# Antibody substitutions against a carboxymuconolactone decarboxylase-like domain-containing protein

The target is a bacterial carboxymuconolactone decarboxylase-like domain-containing protein.

Target sequence: MKKKSGLPFSYNRFQEEFPEIEKQYDQLARKCHASGPLNEKTRRLIKLGMAIGSNSEGAIKSHTRRALALGITPKEIRHAVLLGLTTIGFPKMVAALNWAHEALEEGPIKHQRGD

Starting antibody Fv, numbered sequentially along each chain: VH: QVQLVQSGAEVKKPGSSVKVSCKASGGTFSKYAFSWVRQAPGQGLEWMGGINLILNEINYAQKFQGRVTITADESTSTAYMELSSLRSEDTAVYYCARGREGTGEDADLADLVLEIWGQGTTVTVSS VL: QSALTQPASVSASPGQSITISCTGTSSDVGKIYLVSWYQQHPGKAPKLLIFDTDDRPSGVSHRFSGSKSGNTASLTISGLQAEDEADYYCASRDSNIRLVFGTGTKVTVL

Co-folded model of the target and the binder:
Amino acid sequence: MKKKSGLPFSYNRFQEEFPEIEKQYDQLARKCHASGPLNEKTRRLIKLGMAIGSNSEGAIKSHTRRALALGITPKEIRHAVLLGLTTIGFPKMVAALNWAHEALEEGPIKHQRGD
Amino acid sequence: QVQLVQSGAEVKKPGSSVKVSCKASGGTFSKYAFSWVRQAPGQGLEWMGGINLILNEINYAQKFQGRVTITADESTSTAYMELSSLRSEDTAVYYCARGREGTGEDADLADLVLEIWGQGTTVTVSS
Amino acid sequence: QSALTQPASVSASPGQSITISCTGTSSDVGKIYLVSWYQQHPGKAPKLLIFDTDDRPSGVSHRFSGSKSGNTASLTISGLQAEDEADYYCASRDSNIRLVFGTGTKVTVL
């Protein structure tokens, strides 16, 4: 069984244990992307903002790396984190900034196909 | 095996339009993004635009905005590119290319890498 | 419109190694994005050589390798052979979420 590169360890475990549910979740994600007028960049910045608001290390790193792969710049990513200062407060914004910086050092998520 | 087969060469007059087709075989057509790339004689590769069938999104290069129309017909597994108001500098080989399969949260990244290329279609614009 | 900058040409003798650079025109375009590399022989369609900066598709010789440092991606061809004589293009996304090709490099095997 191949482990997919670029996915969090917990997501790969989810896929292994609940493959049919993961398939439906995957299709739902496609529909969420496709069902409105927002462009690619706007959708990715909003998803990154939601991750920042949740203050989840895994979500922030994952969405930062996906934003990079789409072509969103480190300056734009840092700005999105900074906007959290007046919404989630200084301690949470700094935590998000540190995690975003770690993801920037790791680099964009790589496209991997399990063949 | 995966193939992209494009329509044949065309000779066009300035001011007219050309529509190039790209028929895909192999794989599920709607799980991919398709790009159009042209190459003028002796020149480099130039991205014109693309269609992401996973997300039903179309993007055009700024240079071609307003002159290029990209469409697809899922029932025939065929992508199309139409370039209007042709000029002599539009003389080029036009390629279609397919990205890697797009899945889940990464569907918007499906056009990052152009994995499979068509044979190219020569369009000559002359008076 | 711009591009990723590549040298116009590179030449070397069979058996030598060459490196082709690909540099973004702004720090945002080339700094940390994934880069792909394409080979094009005369009269043929381009062929994918490298994706995700340093990964090779099945069937591509291990003589081709990709890397990136800072704002510059590189394609290295080791053990140069006559059939490597071709044009080479890098590609990446820019800050406007567009696919951008490099200016192209003609490789000549002496």

All structures and outcomes here are computed predictions, not laboratory measurements.

## 1. Heavy-chain Thr103→Asp

Heavy-chain Thr103, in CDR-H3, only grazes target Asp26 and Arg30. When Thr103→Asp is modeled, the complex is essentially unaffected, and the starting design remains the current lead. The new carboxylate lies near target Asp26, but this peripheral position seems to tolerate the like charge.

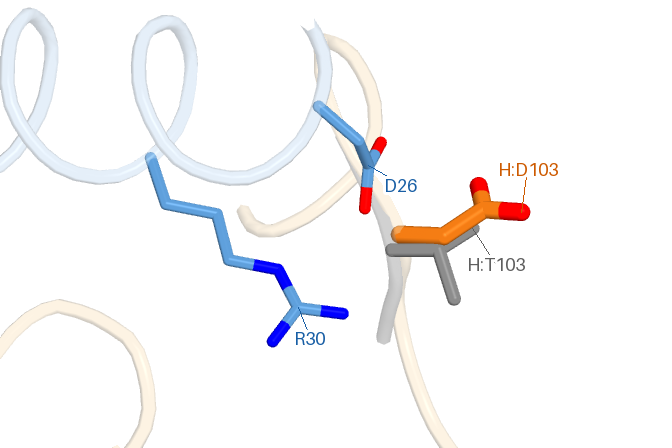
Heavy-chain Thr103→Asp beside target Asp26 and Arg30, with the old side chain gray, the new one orange and target residues blue. In every panel, a dashed line is a polar contact in that particular model; the text counts only contacts that most of the models share.

## 2. Heavy-chain Asp108→Tyr / light-chain Tyr33→Asp / Ile97→Gln

Heavy-chain Asp108 forms a salt bridge with target Arg44 and rests against Leu70. Light-chain Tyr33 skims target Leu68 and Pro108, while light-chain Ile97 contacts target Glu40, Lys41 and Leu70. With these substitutions, the predicted complex seems far more loosely bound. No reliable pose emerges, so the new contacts are unknown. Losing the salt bridge is one plausible cause.

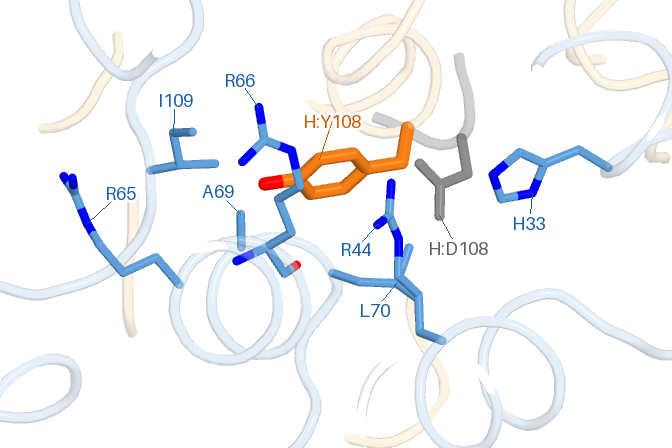
Heavy-chain Asp108→Tyr, overlaid on the earlier pose, near target Arg44, Arg66 and Leu70.

## 3. Heavy-chain Asn59→Tyr / Arg100→Thr / light-chain Ile97→Leu

Heavy-chain Asn59 brushes target Glu40, and heavy-chain Arg100 leans on target His111. Light-chain Ile97, in CDR-L3, meets target Glu40, Lys41 and Leu70. Introducing these substitutions is predicted to raise binding, and this design becomes the current lead.

Tyr59 stays marginal, Thr100 adds a hydrogen bond to target His111, and Leu97 extends its packing to target Gly71. Light-chain Arg98 also gains a salt bridge with target Glu40. A better fit may explain the gain, though no single substitution can be credited.

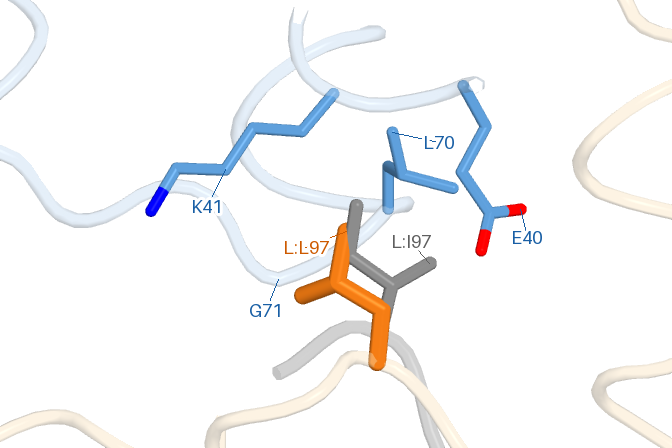
Light-chain Ile97→Leu with target Glu40, Lys41, Leu70 and Gly71.

## 4. Heavy-chain Leu55→Ile

Heavy-chain Leu55, in CDR-H2, lies against His33 and Ala34 on a target helix. Note that Leu55→Ile is expected to strengthen the complex, so it joins the current lead.

Ile55 keeps the His33 contact, while heavy-chain Ser30 and Gly104 gain backbone hydrogen bonds to target Arg30 and His33, respectively. Isoleucine branches closer to the backbone and may help the neighboring loops settle, outweighing some lost light-chain contacts.

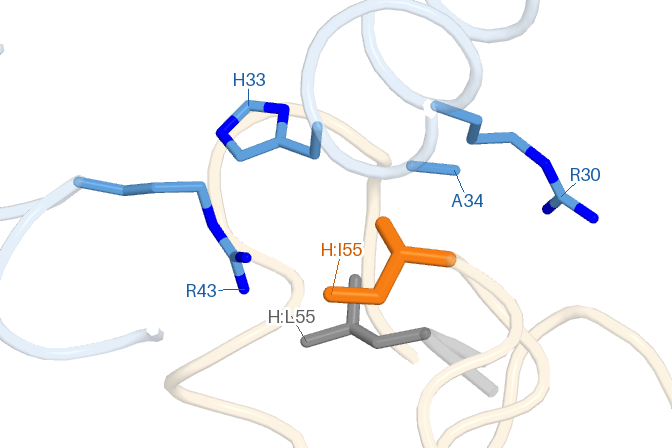
Heavy-chain Leu55→Ile with target Arg30, His33, Ala34 and Arg43.

## 5. Heavy-chain Leu109→Ile / Asp111→Ile / Val113→Leu

In CDR-H3, Leu109 presses against target Arg66 and Leu70, Asp111 sits near target Glu40, and Val113 grazes target His111. When these substitutions are modeled, the complex is greatly destabilized.

Ile109 keeps only Leu70, Ile111 finds no lasting partner, and Leu113 stays marginal. Heavy-chain Asp106 also stops packing against target Arg66. The lost packing may outweigh any relief of repulsion near Glu40, but the individual effects cannot be separated.

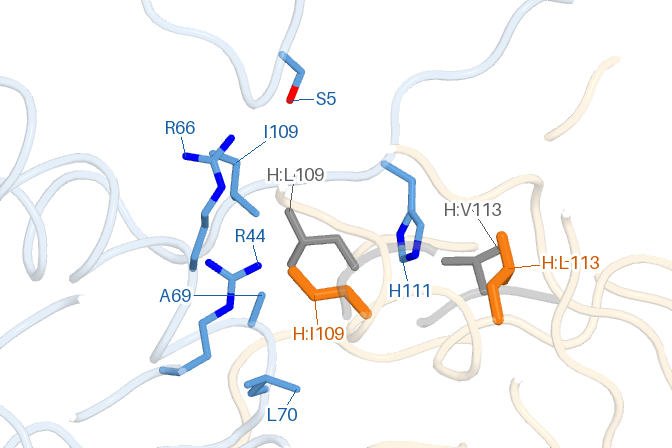
Heavy-chain Leu109→Ile / Val113→Leu near target Arg66, Leu70 and His111.

## 6. Heavy-chain Leu112→Ile

Heavy-chain Leu112, in CDR-H3, rests on target His111. With Leu112→Ile, the modeled complex seems more loosely bound. Ile112 leaves His111 and only brushes target Ala69, and backbone hydrogen bonds to target His33 and Arg113 disappear. Despite some gains elsewhere, leucine's shape appears to suit this spot better.

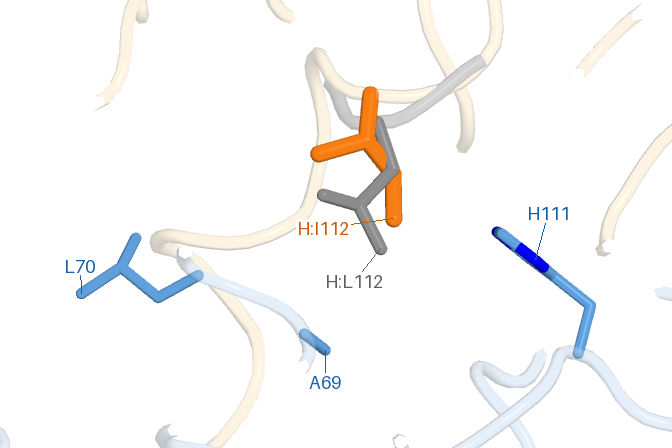
Heavy-chain Leu112→Ile with target Ala69, Leu70 and His111.

## 7. Heavy-chain Tyr59→Asn / Leu114→Phe

Heavy-chain Tyr59, which reverts here to the starting residue, skims target Glu40 and Arg43. Heavy-chain Leu114 has no consistent target contact. Introducing the pair is predicted to raise binding, making this design the current lead.

Neither new residue steadily touches the target. Elsewhere, heavy-chain Val113 meets target His111, light-chain Asp55 pairs with target Arg113, and light-chain Ser95 forms a backbone hydrogen bond to target Lys41, although light-chain Arg98 loses its salt bridge. The benefit is probably indirect, through loop positioning.

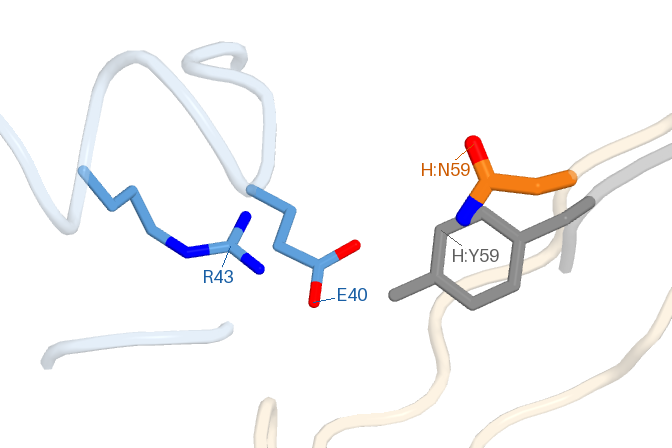
Heavy-chain Tyr59→Asn with target Glu40 and Arg43.

## 8. Heavy-chain Asp106→Asn / Asp108→Thr / light-chain Asp52→Ser

Heavy-chain Asp106 forms salt bridges with target Arg44 and Arg66, and heavy-chain Asp108 shares Arg44. Light-chain Asp52 hydrogen-bonds to target His111. These substitutions are expected to weaken the complex severely. The antibody cannot be placed with confidence, but removing three carboxylates plausibly spoils its charge match with this basic surface.

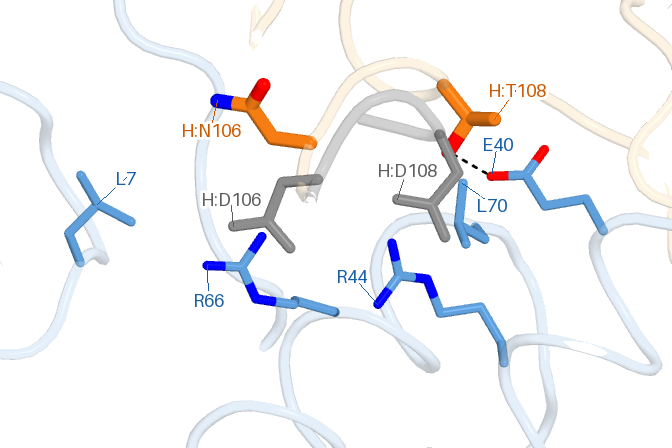
Heavy-chain Asp106→Asn / Asp108→Thr with target Glu40, Arg44, Arg66 and Leu70.

## 9. Heavy-chain Ser30→Ala / Gly104→Arg / Asp106→Asn

Backbone hydrogen bonds link heavy-chain Ser30 to target Arg30, and heavy-chain Gly104 to target Asp26 and His33. Heavy-chain Asp106 bridges target Arg44 and Arg66. When these substitutions are modeled, the complex is strongly destabilized.

The pose shifts. Ala30 keeps its hydrogen bond, but Asn106 loses both salt bridges. Arg104 lies against target Tyr25 and Ala29, close to the positive Lys47, which no longer pairs with heavy-chain Glu105. Both added bulk and altered charge may contribute.

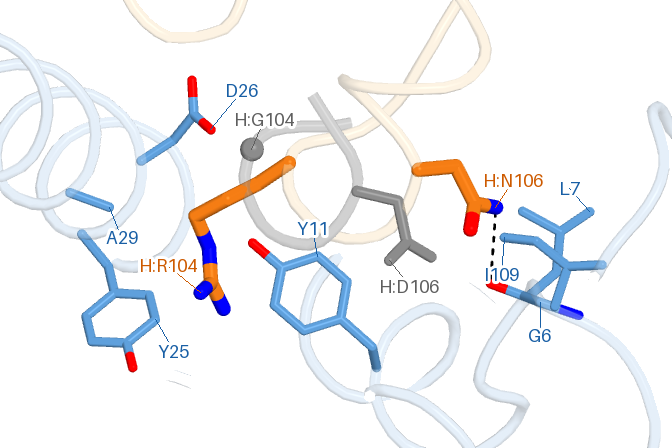
Heavy-chain Gly104→Arg / Asp106→Asn near target Leu7, Tyr25, Asp26 and Ala29, with the old binder overlaid on the new pose.

## 10. Light-chain Pro57→Glu

Light-chain Pro57, in CDR-L2, makes no lasting target contact. With Pro57→Glu, the predicted complex seems about as tightly bound, and the current lead stands. Glu57 forms salt bridges with target Lys4 and Arg113, but light-chain Asp55 loses Arg113, so gains and losses may cancel.

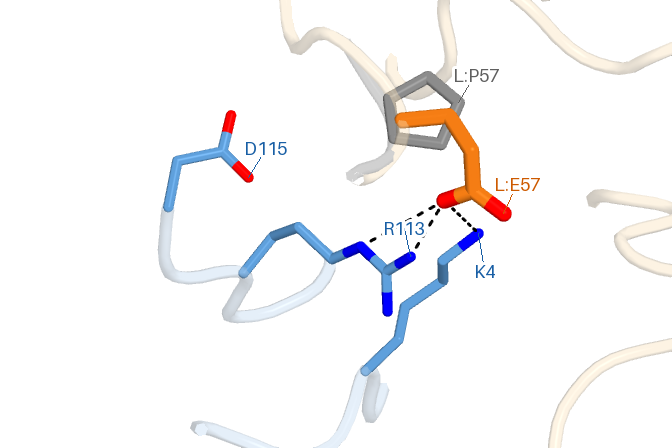
Light-chain Pro57→Glu with target Lys4, Arg113 and Asp115.

## 11. Heavy-chain Asp106→Leu

Heavy-chain Asp106 pairs with target Arg44 and Arg66. Introducing Asp106→Leu is predicted to lower binding sharply. Leu106 contacts target Leu7 instead, and heavy-chain Glu105 loses its backbone hydrogen bond to target Lys47. This lone substitution suggests that the arginines need a negative partner here, consistent with both Asn106 designs.

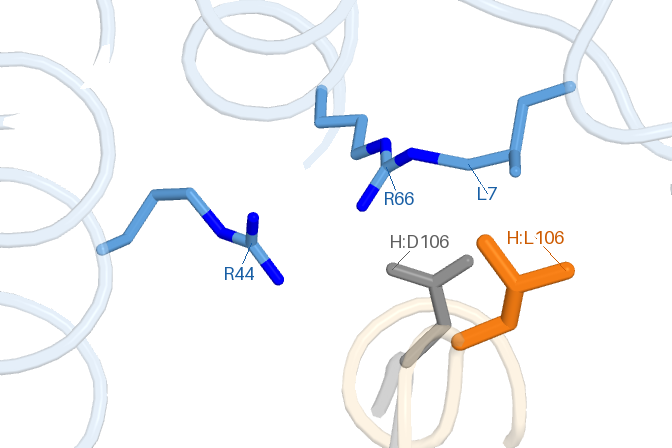
Heavy-chain Asp106→Leu with target Leu7, Arg44 and Arg66.

## 12. Heavy-chain Ser30→Glu

Heavy-chain Ser30, in CDR-H1, makes a backbone hydrogen bond to target Arg30. Note that Ser30→Glu is expected to leave the complex's stability about unchanged, and it is not kept. Glu30 only grazes the arginine and forms no salt bridge, suggesting that this contact contributes little.

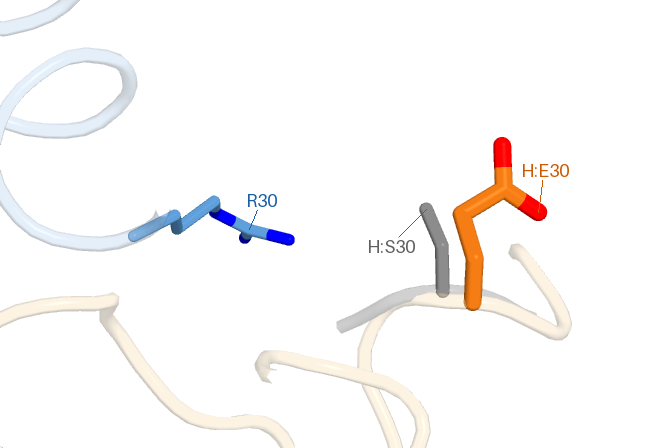
Heavy-chain Ser30→Glu beside target Arg30.

## 13. Light-chain Asp54→Glu

Light-chain Asp54, in CDR-L2, forms a salt bridge with target Lys110. When Asp54→Glu is modeled, the complex is largely unaffected, and the current lead stays. Glu54 keeps the bridge, probably because the flexible lysine accommodates either length of acid.

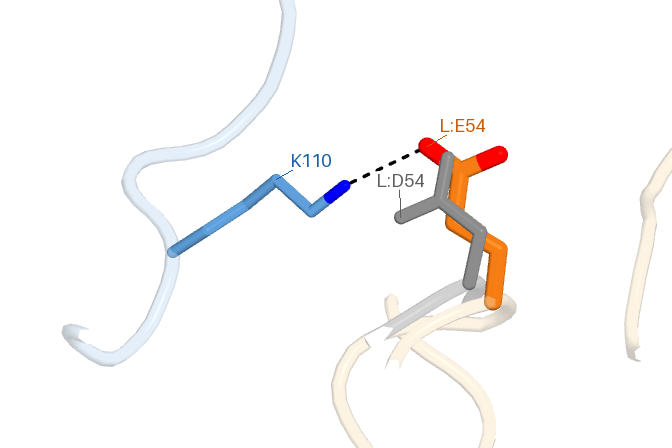
Light-chain Asp54→Glu beside target Lys110.

## 14. Heavy-chain Asp108→Val

Heavy-chain Asp108 pairs with target Arg44 and lies against Leu70 and the like-charged Glu40. With Asp108→Val, the modeled complex seems much more loosely bound. Val108 contacts target Arg66 and Ile109 instead, and heavy-chain Leu109 loses target Leu70. The salt bridge probably anchors the loop, which also fits the designs carrying tyrosine or threonine here.

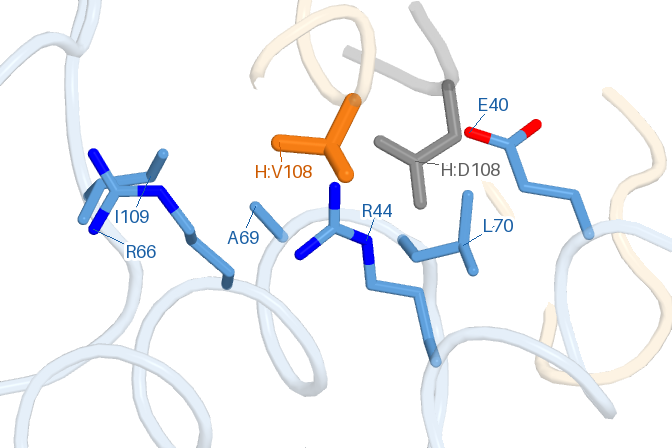
Heavy-chain Asp108→Val with target Glu40, Arg44, Arg66, Leu70 and Ile109.

## What the predictions favor

Design 7 is the best overall, carrying heavy-chain Leu55→Ile / Arg100→Thr / Leu114→Phe and light-chain Ile97→Leu. It is predicted to bind far better than the start, with moderate confidence in its interface.

Final sequence: VH: QVQLVQSGAEVKKPGSSVKVSCKASGGTFSKYAFSWVRQAPGQGLEWMGGINLIINEINYAQKFQGRVTITADESTSTAYMELSSLRSEDTAVYYCARGTEGTGEDADLADLVFEIWGQGTTVTVSS VL: QSALTQPASVSASPGQSITISCTGTSSDVGKIYLVSWYQQHPGKAPKLLIFDTDDRPSGVSHRFSGSKSGNTASLTISGLQAEDEADYYCASRDSNLRLVFGTGTKVTVL

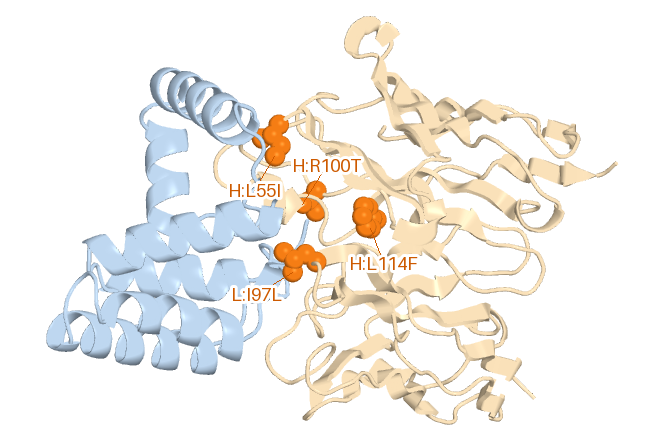
The final complex, with the target pale blue, the binder pale orange and side chains that differ from the start as orange spheres.

The predictions favor an acidic CDR-H3. Heavy-chain Asp106 and Asp108 have the clearest support, together engaging target Arg44 and Arg66, while heavy-chain Glu105 pairs with target Lys47. Light-chain Asp52, Asp54 and Asp55 complement target Lys110, His111 and Arg113, with either acid tolerated at position 54.

Around these charges, hydrophobic shape appears to matter. Heavy-chain position 55 favors isoleucine against target His33, whereas position 112 favors leucine against target His111. Leucine at heavy-chain 109 and light-chain 97, both against target Leu70, is supported only by combined substitutions, as are heavy-chain Thr100, Gly104 and Phe114.

The models argue against neutralizing the central aspartates, placing a bulky positive residue near target Lys47, or treating leucine and isoleucine as interchangeable. Extra acids at heavy-chain 30 or 103 or light-chain 57 bring no clear predicted gain.